Mutating a minibinder against a MobA/MobL domain protein

The binder covers a surface assembled from strands, short helical stretches and the loops around them, where aromatic and small nonpolar side chains lie among histidines, lysines and arginines. This surface belongs to a MobA/MobL domain-containing protein from Erythrobacteraceae, and the binder is a helical miniprotein of 87 residues. All structures and effects described here are computed predictions, and none has been checked by experiment.

Target sequence: MTLDTIHEQKESRLADTLRRSAIPPFTASPIMPPDPTDPKRELLRKTHRTAVASALYITRTEGEDWLGPLPNAYMAKADDLVASGRRHPIQNFPPQFRAGRLIWEEADAAAARDPAEAAAVHVIVGLLGIAPEQWRPLLERFIDDHLVIKGMLVDWAIHSKRDDAGGWATHPHAHMIVTARRYRSDMKKGQRQRTWLYSARQIDQLEDAWLAATGLQRLPLAA

Starting binder: MKVIMERIEERLKFLIEKLKKGGSEKYKKNVDELTKNEKIKSILKSLIEAVKENPEGVDVFKVLEKVSELDIDESFEIEFVLIILVY

Backbone model:
Amino acid sequence: MTLDTIHEQKESRLADTLRRSAIPPFTASPIMPPDPTDPKRELLRKTHRTAVASALYITRTEGEDWLGPLPNAYMAKADDLVASGRRHPIQNFPPQFRAGRLIWEEADAAAARDPAEAAAVHVIVGLLGIAPEQWRPLLERFIDDHLVIKGMLVDWAIHSKRDDAGGWATHPHAHMIVTARRYRSDMKKGQRQRTWLYSARQIDQLEDAWLAATGLQRLPLAA
Amino acid sequence: MKVIMERIEERLKFLIEKLKKGGSEKYKKNVDELTKNEKIKSILKSLIEAVKENPEGVDVFKVLEKVSELDIDESFEIEFVLIILVY
Repeated sequence: MTLDTIHEQKESRLADTLRRSAIPPFTASPIMPPDPTDPKRELLRKTHRTAVASALYITRTEGEDWLGPLPNAYMAKADDLVASGRRHPIQNFPPQFRAGRLIWEEADAAAARDPAEAAAVHVIVGLLGIAPEQWRPLLERFIDDHLVIKGMLVDWAIHSKRDDAGGWATHPHAHMIVTARRYRSDMKKGQRQRTWLYSARQIDQLEDAWLAATGLQRLPLAA
Repeated sequence: MKVIMERIEERLKFLIEKLKKGGSEKYKKNVDELTKNEKIKSILKSLIEAVKENPEGVDVFKVLEKVSELDIDESFEIEFVLIILVY
């Protein structure tokens, strides 16, 4: 496959995307905080913040993680916060993790103890094309049906802002910060879920579930 | 699952759309706050200036060629910077 062929396909997709101004419906990425015991990893990953930082970012909350104050840039779009919340298992779940940042502090500590482990998974989904009154119900149902049922806790936030011309200054989208471990009242350090959302198959299955729940479609030529 | 270059391309498209609405100096300041990597700064600041000067003439593939020369850790870093800038 040559670079020229790739460019032709990419240019066609870009033209369609730019005309539509669409945010892709689904992405998922691990949160990999620095490893203080490995200076090479610390240096190479300083911009991959912690689970605490990610949870503060999506809720447009000032603060700090164990690396120090969050960059001012995190708050640049603070007026786009529509709603935020937390979903978690109801039964056998540690009460200290039901609110607040302790769950993300524990997640960051777990990743420090096991440098190959993500502290959390950051999921971004597009909401363009969905009526605003349906954003929160659809998101919360998706979280419960596909993430909480597997034992995960999820912090979520919806971002959106109209511009002066009736379009979007911030296209509607949602963030989900998802635990990488299952936490139970008798397992407050959490049970590691090897390969949870690390495999392409699991990520594709979760994306398929999101598309089915919302009726959104993948962009042409994606995947 | 999308590969990282495809995710970066999508973030660049969204950044371009935001930049067409103004705010170039704020975005350059934010880039400086989010990364110390001079290659990433150069790539993103050059894009910001290109959109400011000619909003409809920006070629995302030229930016992607520069991004493709980043190593894997730098690719994760620019994706993260882009996430903060556009989401």

At the outset, binder helix 1 runs along target A22 to T27 and reaches the loop carrying D163 and W168. Helix 2 rests on target P71, A73 and Y74, helix 5 extends from target T47 to Y57 and K77, and the binder's last residue, Y87, lies against target I124, H173 and H175. Each variant is compared with the parent, meaning the best design so far.

1. The mutation is E9D, and its predicted effect is a far looser hold on the target. Neither acid makes a lasting contact from this helix 1 position, yet the binder shifts and its M1 leaves target I203. The contacts explain little, though aspartate's lower helix propensity may contribute.

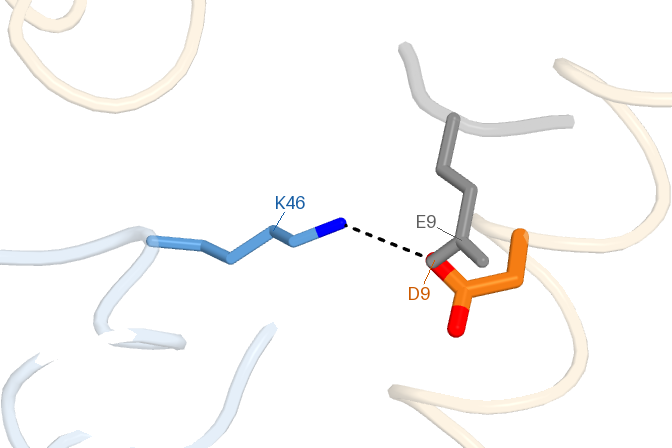
E9D with target K46, the parent overlaid on the new pose; the old side chain is gray, the new one orange and target residues blue. Throughout, dashed lines are the polar contacts of just the one model drawn; some don't hold up in repeat predictions, and the text doesn't count them.

2. Against the parent, K13L likely loses heavily on binding. The lysine in helix 1 has no stable partner, whereas leucine meets target L14. The binder shifts, its E33 gaining a hydrogen bond to the target N72 backbone, while its F80 leaves target R49 and Y74 and its M1 leaves target I203. The new hydrophobic contact may come at the expense of better ones.

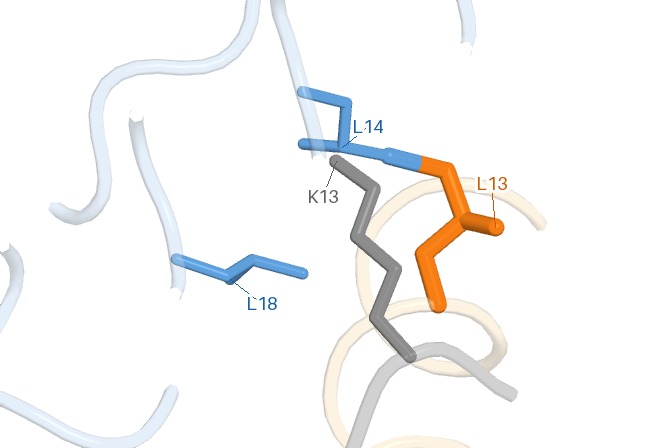
K13L with target L14 and L18, the parent overlaid on the new pose.

3. The model suggests that E77Q+I84V leaves affinity far lower than before. In the parent's helix 5, E77 rests on target T47, while I84 lies against target Y57 and Y74 and hydrogen bonds through its backbone to target Y57 and K77. The variant cannot be placed reliably. Either the lost charge or the smaller hydrophobic side chain could be responsible.

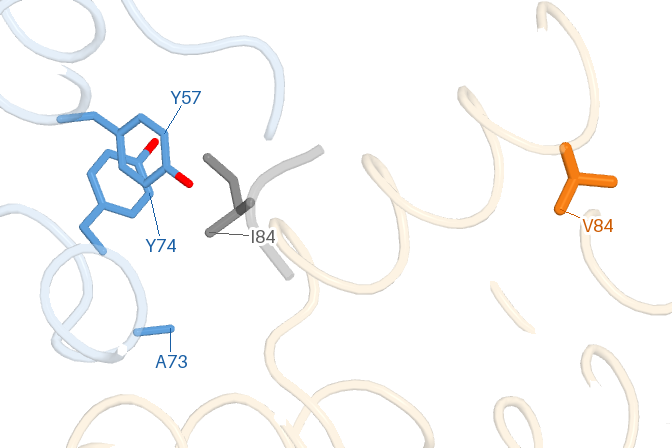
I84V overlaid on the parent's pose, with target Y57, A73 and Y74.

4. For E9D+E77A, the prediction is that binding is sharply down. Alanine removes most of the side chain that meets target T47, and no dependable binding mode emerges. Because E9D already fares badly alone, the cost of E77A remains unclear.

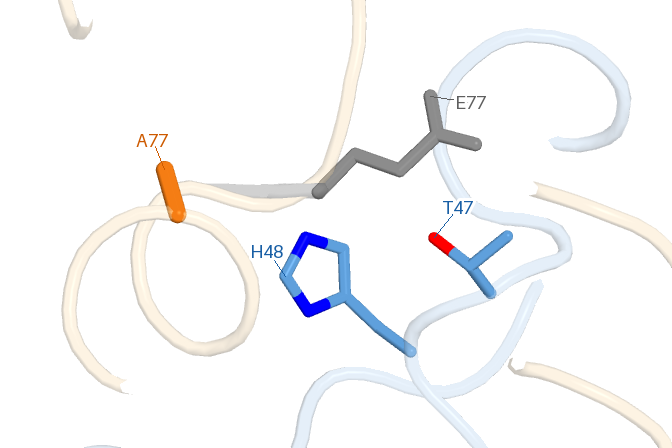
E77A overlaid on the parent's pose, with target T47 and H48.

5. The modeled complex suggests that K21S+E79Q greatly loosens binding. Binder K21 forms a salt bridge with target D163 and a hydrogen bond to the target W168 backbone; serine, presumably too short, makes neither. Binder E79 only grazes target S29, and glutamine finds no regular partner. The binder also shifts, losing packing at its M1 and F80. Loss of the lysine is a plausible cause, but the mutations are not separated.

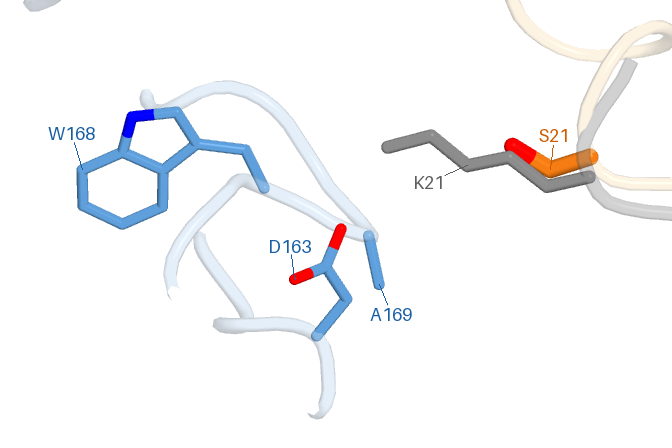
K21S with target D163, W168 and A169.

6. Judged against the parent, the Y87F variant's predicted hold is looser. The terminal residue keeps its backbone hydrogen bonds to target R60, H159 and H173 and its packing against target I124 and H173, but trades target H175 for I23. The hydroxyl may help seat the ring among the histidines.

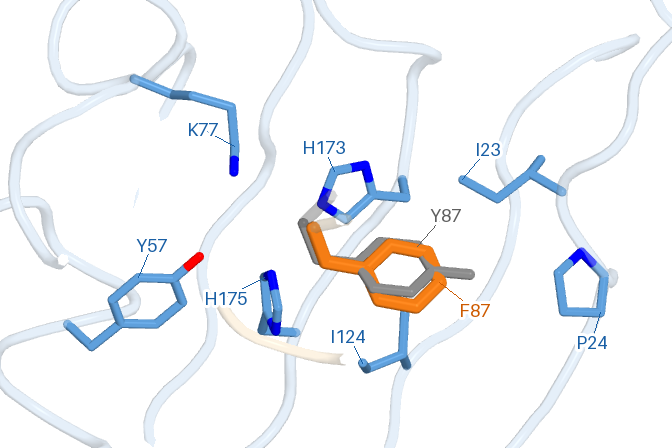
Y87F with target I23, P24, Y57, K77, I124, H173 and H175.

7. The mutation is F61Q, and its predicted effect is a tighter hold. Neither residue at this helix 4 position consistently touches the target, so the contacts offer no explanation. A polar side chain may simply suit the binder's own structure here. F61Q is carried forward.

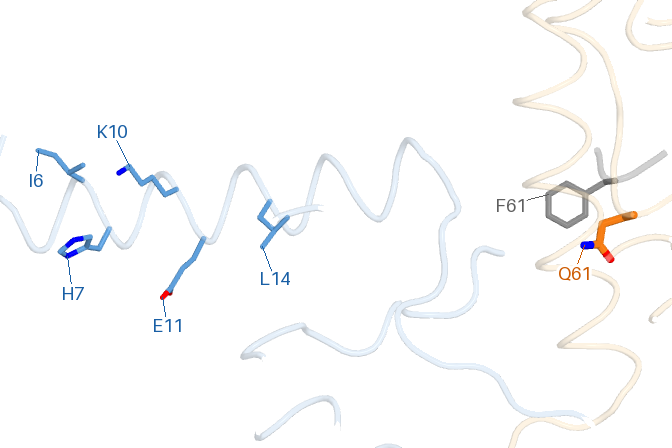
F61Q with target I6, H7, K10, E11 and L14.

8. Against the parent, R7K+E17M likely wins on binding. In helix 1, K7 keeps the arginine's hydrogen bond to target S29 and adds one to the target A28 backbone. Binder E17 has no settled contact, whereas methionine lies against target A22 and H171, a reasonable home for a flexible nonpolar chain. Binder K21 also regains the salt bridge with target D163 seen at the start. Either mutation could supply the gain, and both join the parent.

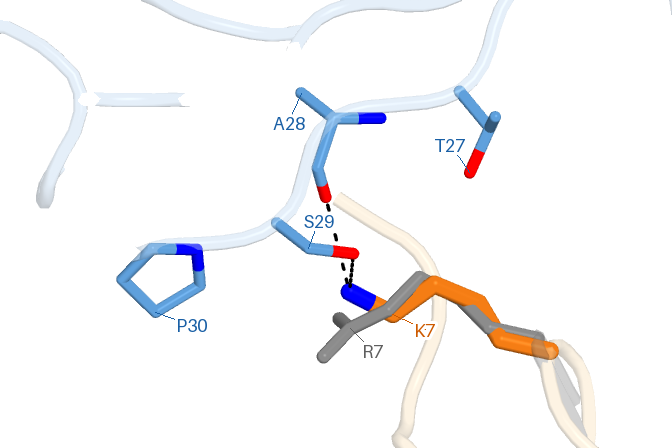
R7K with target T27, A28, S29 and P30.

9. The model suggests that E79D+L85I leaves affinity much lower. In this parent, binder E79 hydrogen bonds to target S29, and the backbone of binder L85 to target K77. Both contacts disappear and the binder docks differently. Although the mutations look conservative, a shorter acid and a beta-branched side chain could each disturb how helix 5 sits.

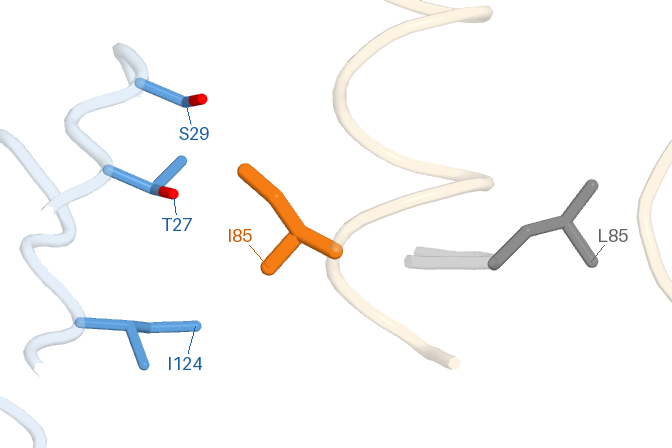
L85I with target T27, S29 and I124, the parent overlaid on the new pose.

10. For K7F, the computed call is that binding falls steeply. Phenylalanine leans on target T27 and A28, but cannot reproduce the lysine's hydrogen bonds to target A28 and S29. A new bond from the binder F76 backbone to target H48 does not compensate. This target strand seems to favor a hydrogen bond donor over a nonpolar ring.

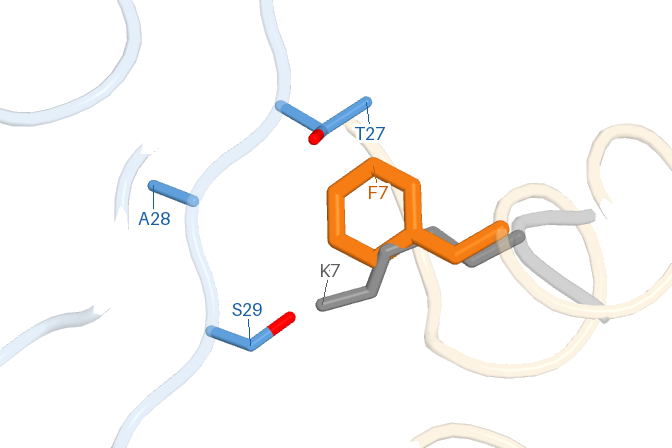
K7F with target T27, A28 and S29.

11. The modeled complex suggests that K36D tightens binding. The lysine, in the loop after helix 2, has no persistent contact; aspartate lies against target K46 and forms a salt bridge with it. The backbones of binder D32 and L34 gain hydrogen bonds to target K46 and T47, respectively, and binder M17 reaches target I23. In exchange, binder M1, K21 and L34 lose contacts with target D204, D163 and P71, respectively. Reversing the charge probably helps draw in this basic target loop. K36D is kept.

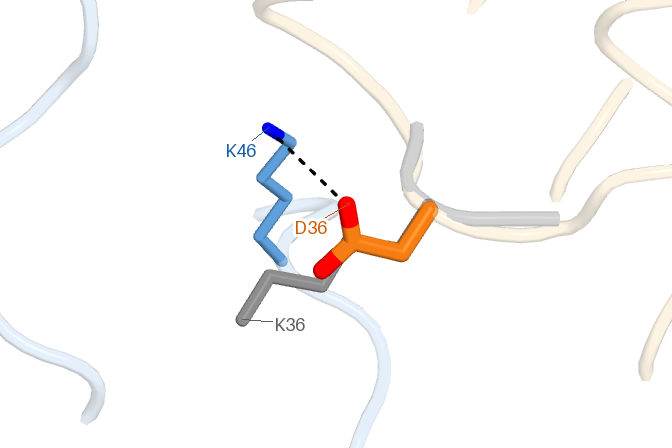
K36D with target K46.

12. Judged against the parent, the I83W variant's expected hold is far looser. The isoleucine in helix 5 only brushes target S29, Y57, H122 and I124. Tryptophan instead meets target L219 and P220, with the binder in another arrangement. The original site probably has too little room for so large a ring.

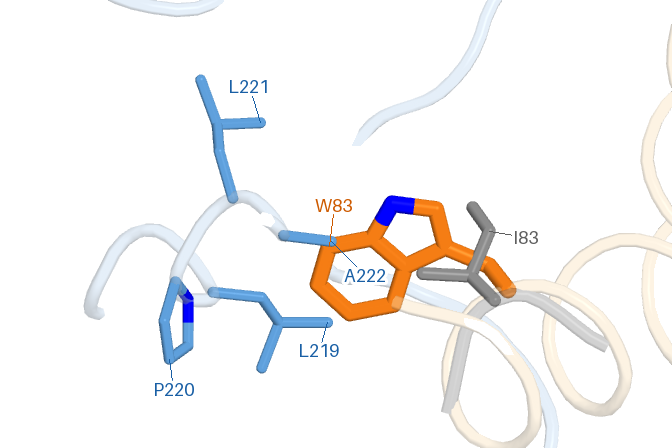
I83W with target L219, P220, L221 and A222, the parent overlaid on the new pose.

13. The mutation is Y87N, and its modeled effect is a much weaker hold. The packing against target I124, H173 and H175 is lost, along with the backbone hydrogen bonds. The binder sits differently, its asparagine just skimming target P220 and L221. Since phenylalanine preserves those bonds, an aromatic ring probably holds the terminus in place to make them.

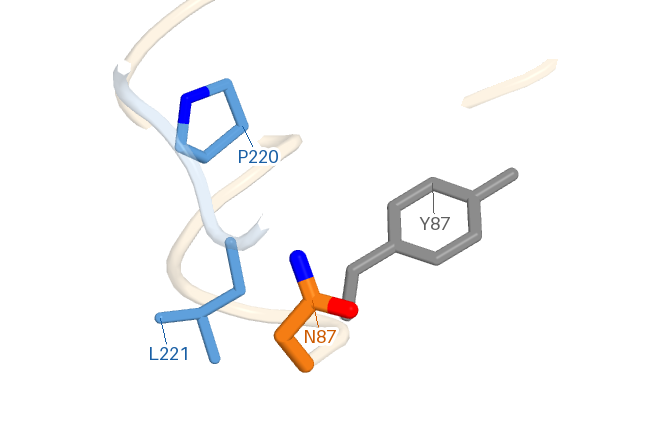
Y87N with target P220 and L221, the parent overlaid on the new pose.

14. Against the parent, E33I+L34S likely loses on binding by a wide margin. In helix 2, E33 hydrogen bonds to the backbone of target N72 and A73, while L34 covers target A73 and Y74. Isoleucine's side chain cannot make those bonds, and serine offers little hydrophobic surface. The variant has no trustworthy placement, and either loss could be the reason.

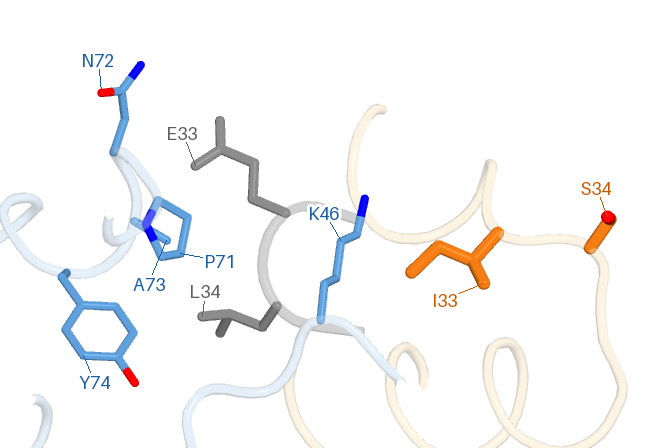
E33I+L34S overlaid on the parent's pose, with target K46, P71, N72, A73 and Y74.

15. The model suggests that N30F leaves affinity lower than before. The asparagine in helix 2 touches target A73, and phenylalanine extends to target A76 as well. Binder M1, L34 and I84 gain contacts, but binder R11 loses its hydrogen bond to target S29, and binder M17 leaves target A22 and I23. Extra bulk on helix 2 may compromise the fit of helix 1.

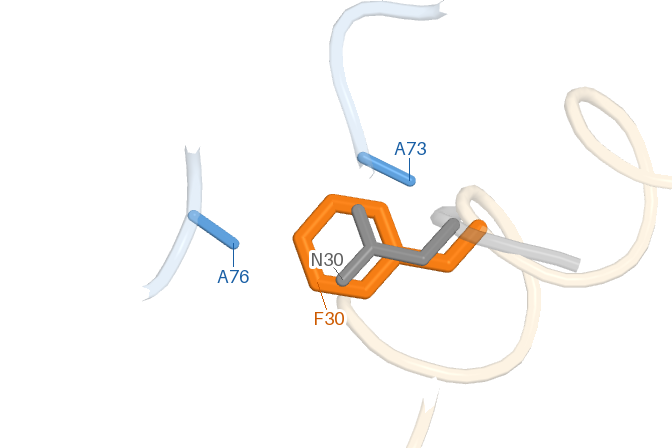
N30F with target A73 and A76.

The best design is variant 11, which carries R7K+E17M+K36D+F61Q. It is predicted to bind far better than the starting design, and its interface is modeled with confidence.

Final binder: MKVIMEKIEERLKFLIMKLKKGGSEKYKKNVDELTDNEKIKSILKSLIEAVKENPEGVDVQKVLEKVSELDIDESFEIEFVLIILVY

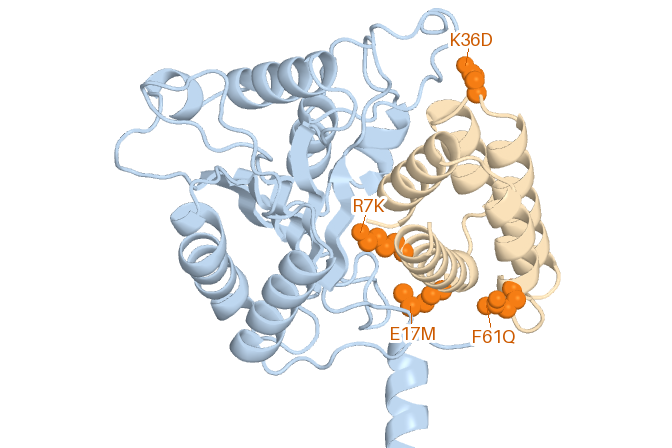
The final complex, with the target pale blue, the binder pale orange and the side chains of R7K+E17M+K36D+F61Q as orange spheres.

Along binder helix 1, the predictions favor hydrogen bond donors, K7 and R11, facing the target strand from T27 to S29. Nonpolar F14 and M17 cover target A22 and I23, and K18 and K21 reach the target backbone at A169 and W168. Around helix 2, the favored design has polar E33 and hydrophobic L34 against target N72 to Y74, and an acid at position 36 opposite target K46. In helix 5, it keeps glutamates at 77 and 79 for target T47 and S29, F80 against target T47 to R49, and I84 against target Y57 and Y74. Several of these residues are changed only in pairs or not at all, so their individual importance is inferred. At the binder's terminus tyrosine is preferred to phenylalanine, and strongly to asparagine, while glutamine is favored over phenylalanine at position 61.

The predictions argue against large rings at binder positions 7, 30 and 83, leucine at 13 and aspartate at 9. On this surface, added hydrophobic contact tends to lower predicted binding when it costs existing hydrogen bonds or moves the binder.